Redesigning a minibinder against Bifidobacterium serine-pyruvate aminotransferase

The target is serine-pyruvate aminotransferase from Bifidobacterium, possibly a single domain of it.

Target sequence: MAVIRETDIIAGMDAYDTWCDAARKLIGTEPPTRIAPTLPRPTMALAVRYSLHMLETKAPGPGVEVRVAPWGAVKILDGPASDPHNLTPPDVIELDPDVWLRVASGVTTWSEEREAGHISAVGERDDLSAILPLG

Starting binder sequence: QYYFQFNPGANSYRQEWDLPILAVYIAEKEGFDLSSPKDREKIKKLIRKYAKKIGINADDFNLDDVLEDADYQKDTINEVVSKEDIERQLNR

Folding the sequences together gives this model.
């Protein structure tokens, strides 16, 4: 159920801050939707997991799966719930890690990433702009 | 139709997630412990076999990272992925 272990919360927050600091240094040097700082794999994983934890805290509910391969997924927003064991189809949003981290941090907007073709979504609840950025 | 489908044509991020999903499935089916170094070696062998069936070259990935990711995400994966969908794709 937990996208990030409780014992990793502080490290996750630090990793997310590290990603944000690195991304901010790249602002103005390349198109915003291409910003993708090079960081160690464990730092990227923690940053993604922590930011998904922020998302599920801000917008709790079983209604929409947000998947950021390869490091995590959360369910957010009000129902109805998807249940793969009962064949209830999900509303699903899929983002690459740097795409997710950009919209979570406000480096880009949801609209900018959608216009860039970086958001994969199935279902009616496919626009998270009202709850972004997370911080 | 599958609520979850392996996607060997996707980018490397998605293929790298398909492998932890496969690892969780293998661990549950065989009764292996994802945190055990001994069991992890057994799971790696089966990942290589099953990855071929779904069109993923497991050699392109670090299987130690795959198993750590699987162990970390096992509860999430069990919540969002149907084992019936995995079995139908593997037993085709």
């Amino acid at each position: 159920m937990a996208v990030i272990r409780e014992t990793d919360i502080i490290a996750g927050m630090d990793a997310y801050d590290t990603w944000c600091d690195a991304a901010r240094k790249l602002i103005g040097t390349e198109p915003p939707t291409r910003i993708a700082p090079t960081l160690p794999r464990p730092t990227m994983a923690l940053a993604v997991r922590y930011s998904l934890h922020m998302l599920e805290t801000k917008a709790p509910g079983p209604g929409v799966e947000v998947r950021v391969a390869p490091w995590g997924a959360v369910k957010i927003l009000d129902g109805p719930a998807s249940d793969p064991h009962n064949l209830t189809p999900p509303d699903v949003i899929e983002l690459d890690p740097d795409v997710w981290l950009r919209v979570a941090s406000g480096v880009t907007t949801w609209s900018e990433e959608r216009e860039a073709g970086h958001i994969s979504a199935v279902g009616e609840r496919d626009d998270l702009s009202a709850i972004l950025p997370l911080g | 139709q599958y609520y979850f489908q392996f996607n060997p044509g996707a980018n490397s991020y998605r293929q790298e997630w398909d492998l932890p999903i496969l690892a969780v499935y293998i661990a549950e089916k065989e009764g292996f412990d994802l945190s055990s170094p001994k069991d992890r070696e057994k799971i790696k062998k089966l990942i290589r076999k099953y990855a071929k069936k779904i069109g993923i070259n497991a050699d392109d990935f670090n299987l130690d990272d795959v198993l750590e990711d699987a162990d970390y995400q096992k509860d999430t994966i069990n919540e969002v992925v149907s084992k019936e969908d995995i079995e139908r794709q593997l037993n085709r």

Nothing here is measured in a laboratory: every structure and every outcome is a computed prediction.

1. With Asn7→Asp/Ile47→Leu/Val80→Leu, the binder is predicted to hold the target more firmly than the starting design does. Binder positions 7, in a loop, and 47, in the second helix, make no lasting contact with the target before or after. Position 80, in the third helix, rests against the target's Glu65 as either valine or leucine. The longer leucine may cover the nonpolar part of that glutamate better, but with three replacements arriving together, we cannot credit any one. This variant becomes our working design.

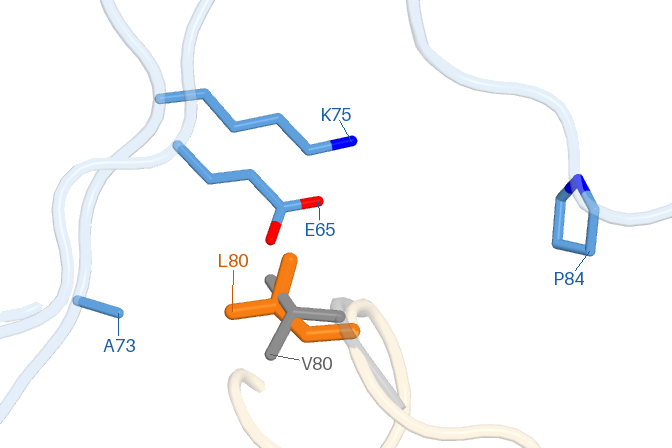
Val80→Leu near the target's Glu65, Ala73, Lys75 and Pro84, with the old side chain gray, the new one orange and target residues blue, as in all the close-ups. Throughout, dashed lines are the polar contacts of just the one model drawn; the text counts only contacts that most of the models share.

2. The Glu16→Lys/Leu80→His variant's predicted binding underperforms the working design. Glu16, in the binder's first helix, forms a salt bridge with the target's Arg41 and lies against its Pro70. Lysine reverses the charge, gives up these partners and pairs with the target's Asp96. His80 actually adds contacts, hydrogen bonding to the target's Glu65 and reaching its Ala73 and Lys75. Meanwhile, the binder's Tyr3 loses touch with the target's Pro84 and Thr88. Either replacement could be responsible, and evidently new contacts need not repay lost ones. We keep neither.

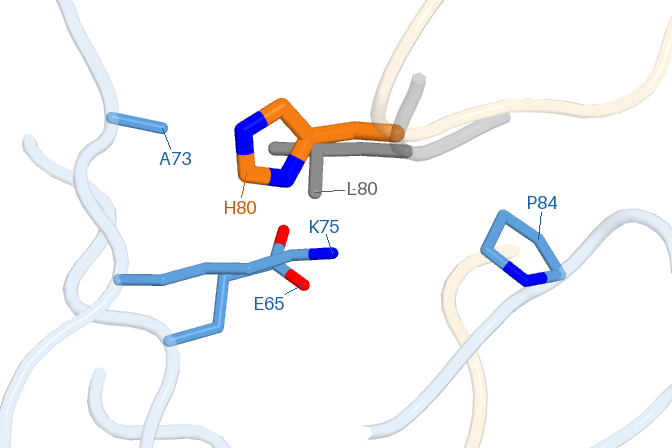
Leu80→His beside the target's Glu65, Ala73, Lys75 and Pro84.

3. Glu68→Pro is a large loss for predicted binding. The binder's Glu68 only grazes the target's Arg5, yet with proline there, no reliable placement on the target emerges. So faint a contact can hardly explain this, and the backbone is the likelier cause. Proline has no amide hydrogen to donate within a helix, and it probably distorts the third helix, where the neighboring Asp69 and Tyr72 face the target. Glutamate stays.

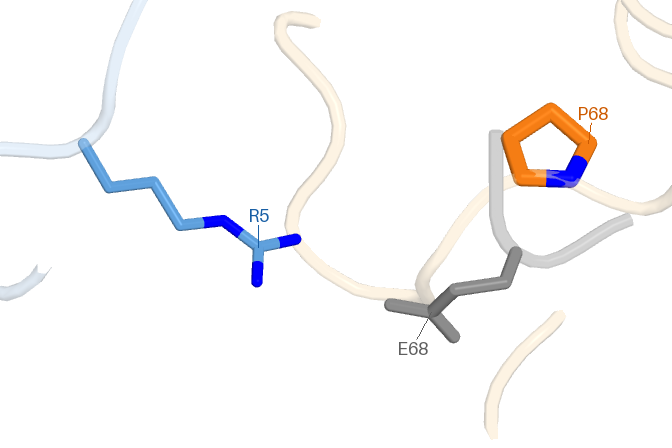
Glu68→Pro near the target's Arg5, with the variant superimposed on the earlier design's pose.

4. For the Thr76→Phe variant, the predicted affinity declines. Threonine, in the binder's third helix, sits against the target's Met1, whereas the phenylalanine ring settles on its Ala73. Farther away, the binder's Tyr3 loses its hydrogen bond to the backbone of the target's Thr88 and its contact with Pro89. A larger, purely hydrophobic side chain may be hard to accommodate here without disturbing the fit elsewhere. We retain threonine.

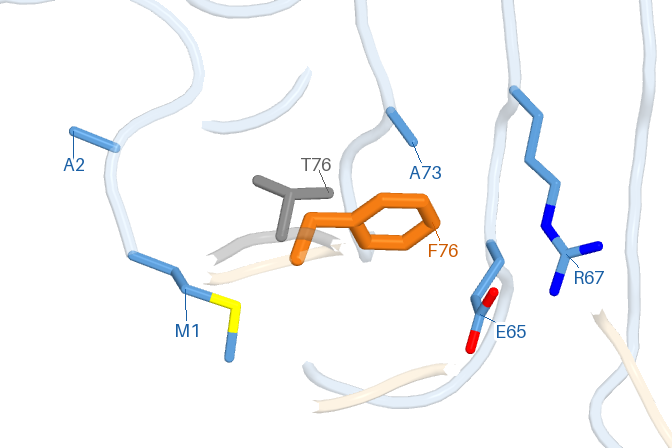
Thr76→Phe among the target's Met1, Ala2, Glu65, Arg67 and Ala73.

5. Tyr72→Asp/Glu79→Ile: a much worse binder in the prediction, with no trustworthy bound arrangement. Both positions belong to the binder's third helix. Tyr72 nestles against the target's Ile4, Arg5 and Arg49, and hydrogen bonds to Asp8 and the Arg5 backbone. Aspartate lacks the ring and the reach, and would bring negative charge toward Asp8. Glu79 touches the target's Met1 and forms a salt bridge with its Lys75, which isoleucine cannot do. Either loss could matter, and we discard the pair.

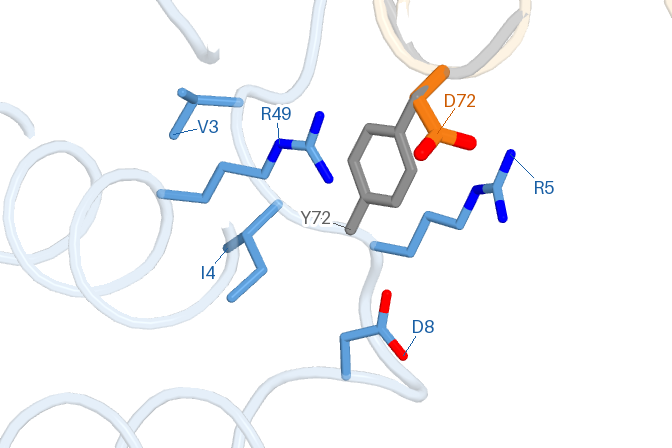
Tyr72→Asp near the target's Ile4, Arg5, Asp8 and Arg49, with the variant overlaid on the earlier design's pose.

6. With Gly9→Glu/Asp60→Lys, the binder is expected to grip the target more firmly. Both positions lie in binder loops, and neither engages the target consistently, before or after. The binder's Tyr3 even gives up its contact with the target's Thr88, so the contacts do not explain the gain. Replacing glycine can stiffen a loop, and changing surface charges can alter interactions within the binder, but these are only possibilities. Both replacements join the working design.

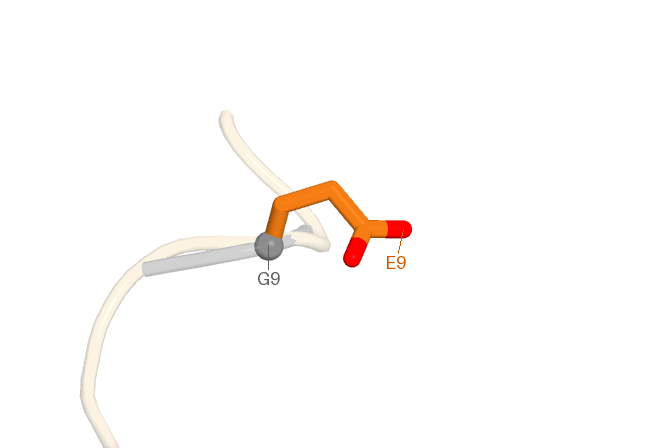
Gly9→Glu, with no target residue close enough to be drawn.

7. In predicted binding, the Asp69→Tyr/Tyr72→Glu/Gln73→Asp variant falls far below the working design, and it finds no dependable position on the target. These binder residues share a face of the third helix and all contact the target's Arg49. Asp69 forms salt bridges with that arginine and the target's Arg41. Tyr72 also engages the target's Arg5 and Asp8, while Gln73 hydrogen bonds to Arg49 and the target's Pro70 backbone and leans on its Trp71. The replacements remove a charge, a ring and a hydrogen bond donor at once. Their shares of the damage cannot be separated, and none is kept.

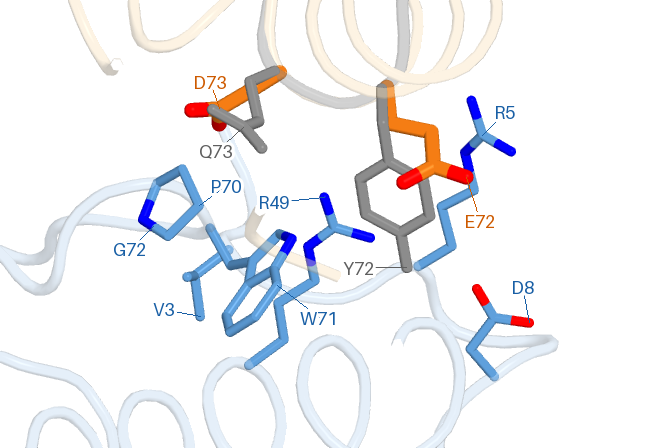
Tyr72→Glu and Gln73→Asp near the target's Arg5, Asp8, Arg49, Pro70 and Trp71, with the variant placed on the earlier design's pose.

8. Arg14→Leu/Asp65→Glu/Ser82→Asn is a loss for modelled binding. Arg14, in the binder's first helix, forms a salt bridge with the target's Glu94, whereas leucine merely brushes that residue and Ala69. At binder position 65, in the third helix, glutamate preserves the pairing with the target's Arg41. In the binder's loop at position 82, serine rests on the target's His85, while asparagine only skims its Pro84. A new salt bridge between the binder's Glu68 and the target's Arg5 apparently does not compensate. The working design is unchanged.

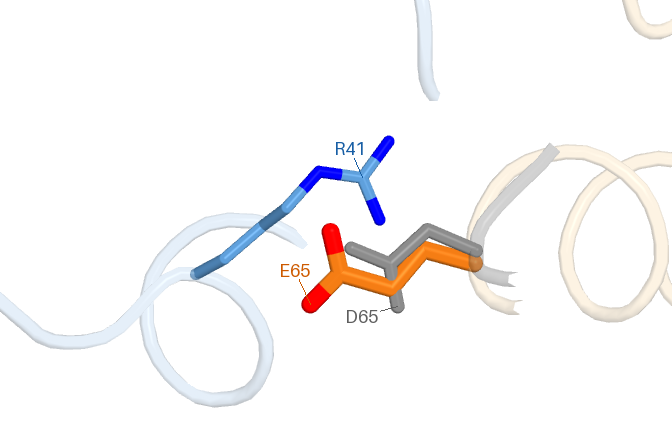
Asp65→Glu beside the target's Arg41.

9. For Asp65→Glu alone, the predicted affinity holds about steady. Either acidic side chain lies along the target's Arg41 and forms a salt bridge with it, so this binder position seems to tolerate an extra methylene group. That points to Arg14→Leu, Ser82→Asn or their combination as the trouble in the previous variant, with the lost bridge to the target's Glu94 a plausible cause. Having gained nothing, we stay with aspartate.

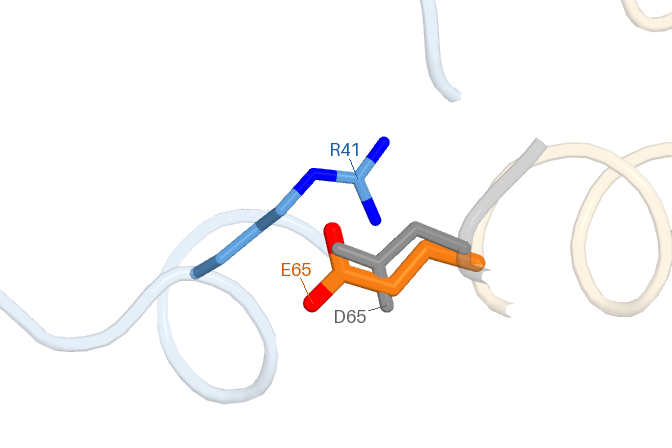
The single replacement Asp65→Glu, shown with the target's Arg41.

10. Asp69→Glu: a worse binder, by prediction. This is the same small extension, one helical turn along. The binder's Asp69 bridges the target's Arg41 and Arg49. Glutamate keeps Arg49 and meets the target's Trp71 but lets go of Arg41, and the binder's Asp65 loses that arginine as well. We can infer that charge alone is insufficient here, and that the shorter side chain places it where both arginines can use it. Asp69 remains.

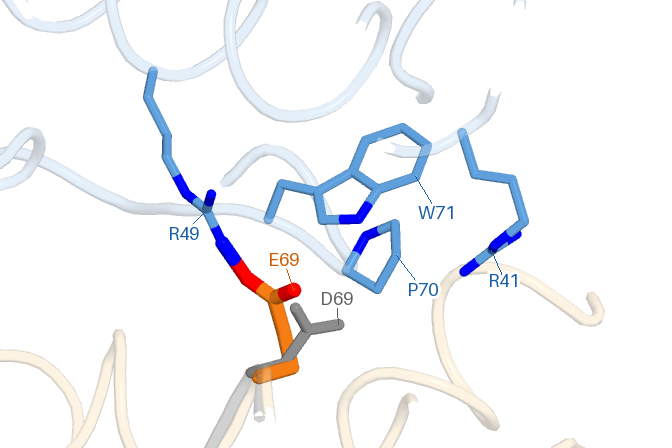
Asp69→Glu among the target's Arg41, Arg49, Pro70 and Trp71.

11. With Thr76→Ile, the binder is predicted to hold the target far less firmly. In the current working design, threonine only lightly touches the target's Met1, Ala2 and Ala73. Isoleucine makes fuller contact with the target's Met1 and Val3, but the binder slackens elsewhere: its Asn11, Tyr13 and Glu16 lose their contacts with the target's Asp96, Pro70 and Arg41, respectively. As with phenylalanine, added hydrophobic bulk seems to be accommodated at the expense of distant contacts, though the missing hydroxyl could also matter. Threonine stays.

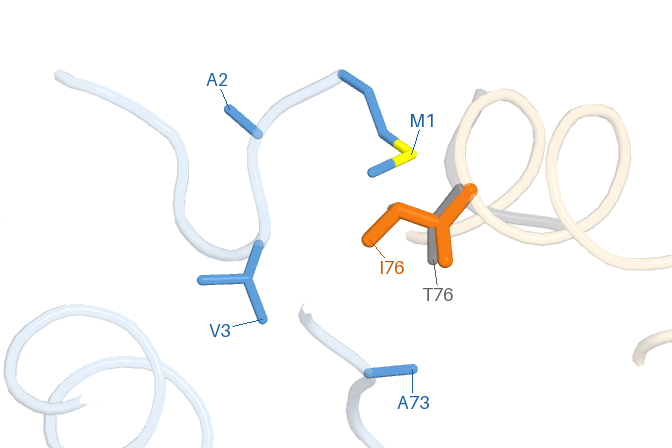
Thr76→Ile beside the target's Met1, Ala2, Val3 and Ala73.

12. The Tyr3→Leu/Glu16→Leu/Asp71→Glu variant's computed binding trails the working design by a wide margin. Tyr3, in a binder loop, lies against the target's Pro84, Pro89 and Pro90 and hydrogen bonds to its Glu65. Aromatic rings pair well with prolines, and leucine leaves this patch for the target's Arg67. Leu16 still touches the target's Pro70 but cannot form the salt bridge with Arg41. Glu71, in the third helix, gains a bridge to the target's Arg5, while the binder's Asn11 loses its bond to Asp96. The losses presumably dominate, although no replacement is isolated. We drop all three.

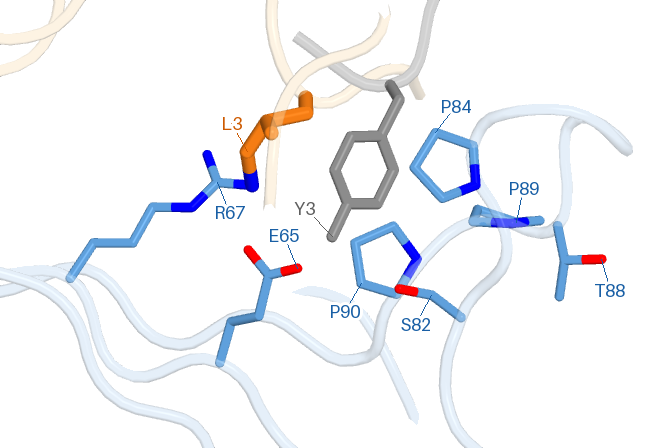
Tyr3→Leu near the target's Glu65, Arg67, Pro84, Pro89 and Pro90.

13. Glu79→Trp/Ser82→Met is a large setback for predicted binding. The binder's Glu79 pairs with the target's Lys75 and touches its Met1, whereas tryptophan finds no stable partner. Met82 abandons serine's contact with the target's His85 and only grazes its Glu65 and Arg67. The whole binder shifts, separating its Asn11 from the target's Asp96 and its Tyr13 from Pro70 and Pro97. Lost charge, added bulk or both could drive that movement. Neither replacement goes forward.

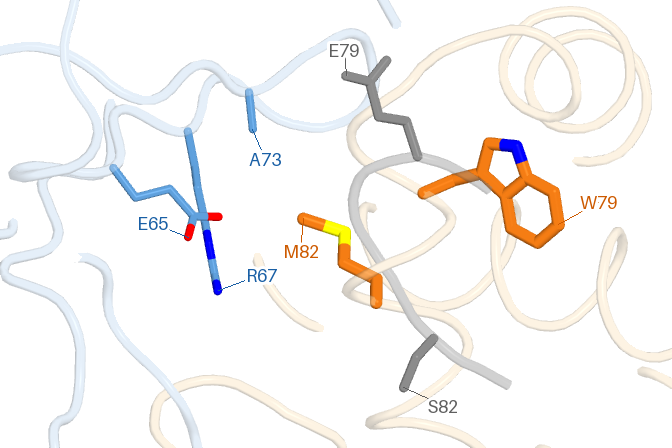
Glu79→Trp and Ser82→Met near the target's Glu65, Arg67 and Ala73, with the old binder superimposed on the new pose.

14. For the Gln73→Ser variant, the expected affinity drops. The binder's glutamine hydrogen bonds to the target's Arg49 and Pro70 backbone while resting on its Trp71. Serine is also polar, but it makes only faint contact with Trp71. The binder moves, and its Tyr3, Asn11 and Tyr13 lose the target's Pro90, Asp96 and Pro70, respectively. Glutamine's reach and its amide group probably help fix the binder's orientation, and we keep it.

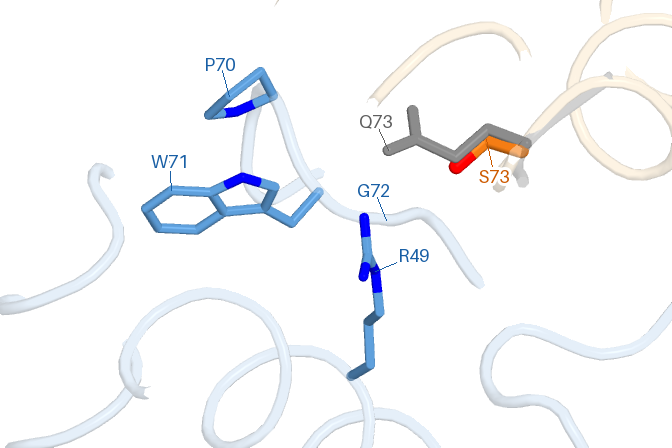
Gln73→Ser among the target's Arg49, Pro70, Trp71 and Gly72.

15. Pro20→Thr: a better binder, according to the prediction. Neither residue maintains contact with the target, and the binder's Trp17 even loses its contact with the target's Ala73, so the contacts offer no explanation. Position 20 does lie in the first helix, just beyond Tyr13, Arg14, Glu16 and Trp17. Threonine restores a backbone amide hydrogen, which may let that helix present these residues more steadily. We adopt it into the working design.

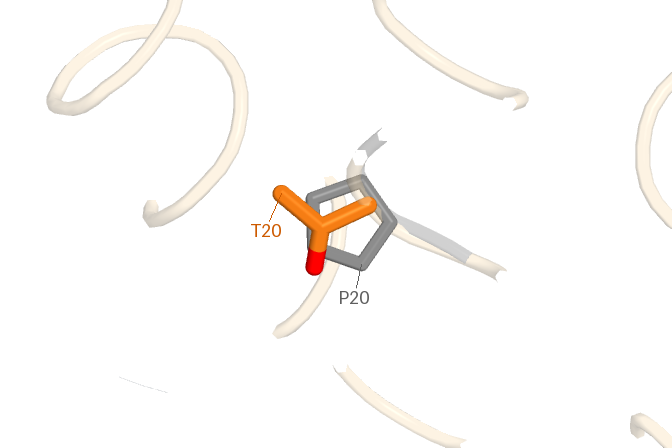
Pro20→Thr, with no target residue near enough to appear.

16. With Tyr72→Lys/Glu79→Gln, the binder is predicted to hold the target much less firmly, and no convincing complex forms. Lysine might in principle pair with the target's Asp8, but it lacks tyrosine's flat ring and would bring positive charge toward the target's Arg5 and Arg49. Glutamine at binder position 79 keeps glutamate's size while losing the charge that pairs with the target's Lys75. Again the two effects are inseparable, and we keep Tyr72 and Glu79.

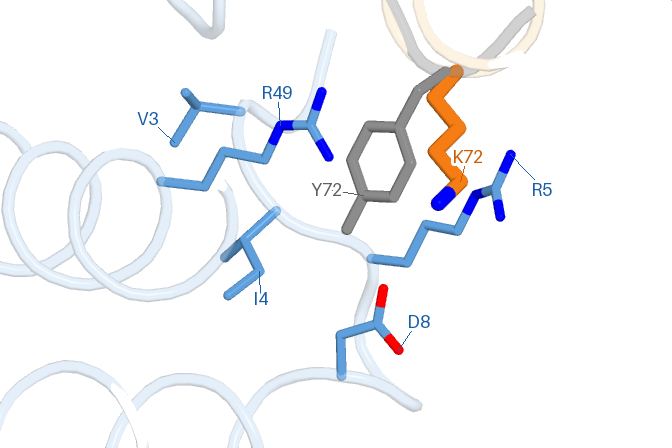
Tyr72→Lys near the target's Ile4, Arg5, Asp8 and Arg49, with the variant superimposed on the earlier design's pose.

The best design overall is variant 15, which carries Asn7→Asp/Gly9→Glu/Pro20→Thr/Ile47→Leu/Asp60→Lys/Val80→Leu. Its predicted binding is far better than that of the starting design, and its interface is modelled with confidence.

Final binder sequence: QYYFQFDPEANSYRQEWDLTILAVYIAEKEGFDLSSPKDREKIKKLLRKYAKKIGINADKFNLDDVLEDADYQKDTINELVSKEDIERQLNR

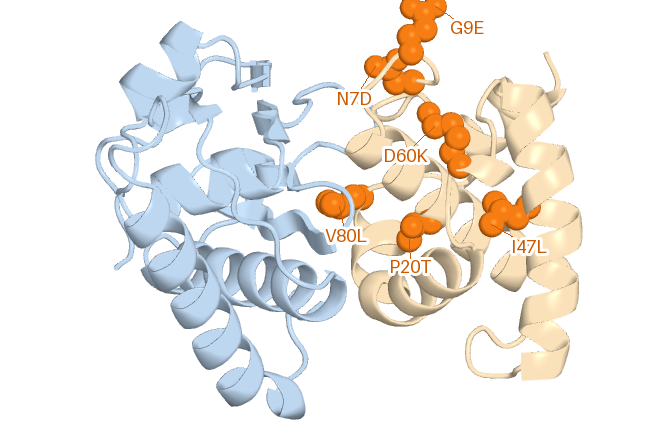
The final complex, with the target pale blue, the binder pale orange and the side chains that differ from the start shown as orange spheres.

So what does this target want? Along the binder's third helix, the predictions favor acids facing the target's basic residues: aspartate or glutamate at 65 for Arg41, the shorter aspartate at 69 for Arg41 and Arg49, and glutamate at 79 for Lys75. They favor tyrosine at 72, against the target's Ile4, Arg5, Asp8 and Arg49, along with a long polar glutamine at 73 and a small threonine at 76. Leucine suits position 80, beside the target's Glu65 and Lys75. The evidence for 72, 79 and 80 comes only from combined replacements.

The same caveat applies to Tyr3 on the target's Pro89 and Pro90, Arg14 opposite its Glu94, and Glu16 opposite its Arg41. The binder's Asn11, Tyr13 and Trp17 complete the interface around the target's Arg67, Pro70 and Asp96, but are never varied.

The predictions argue against proline at binder positions 20 and 68, hydrophobic bulk at 76, and giving up established salt bridges or aromatic contacts for new ones. They favor preserving this interface while adjusting the binder around it, since Leu80 is the only retained replacement that steadily touches the target.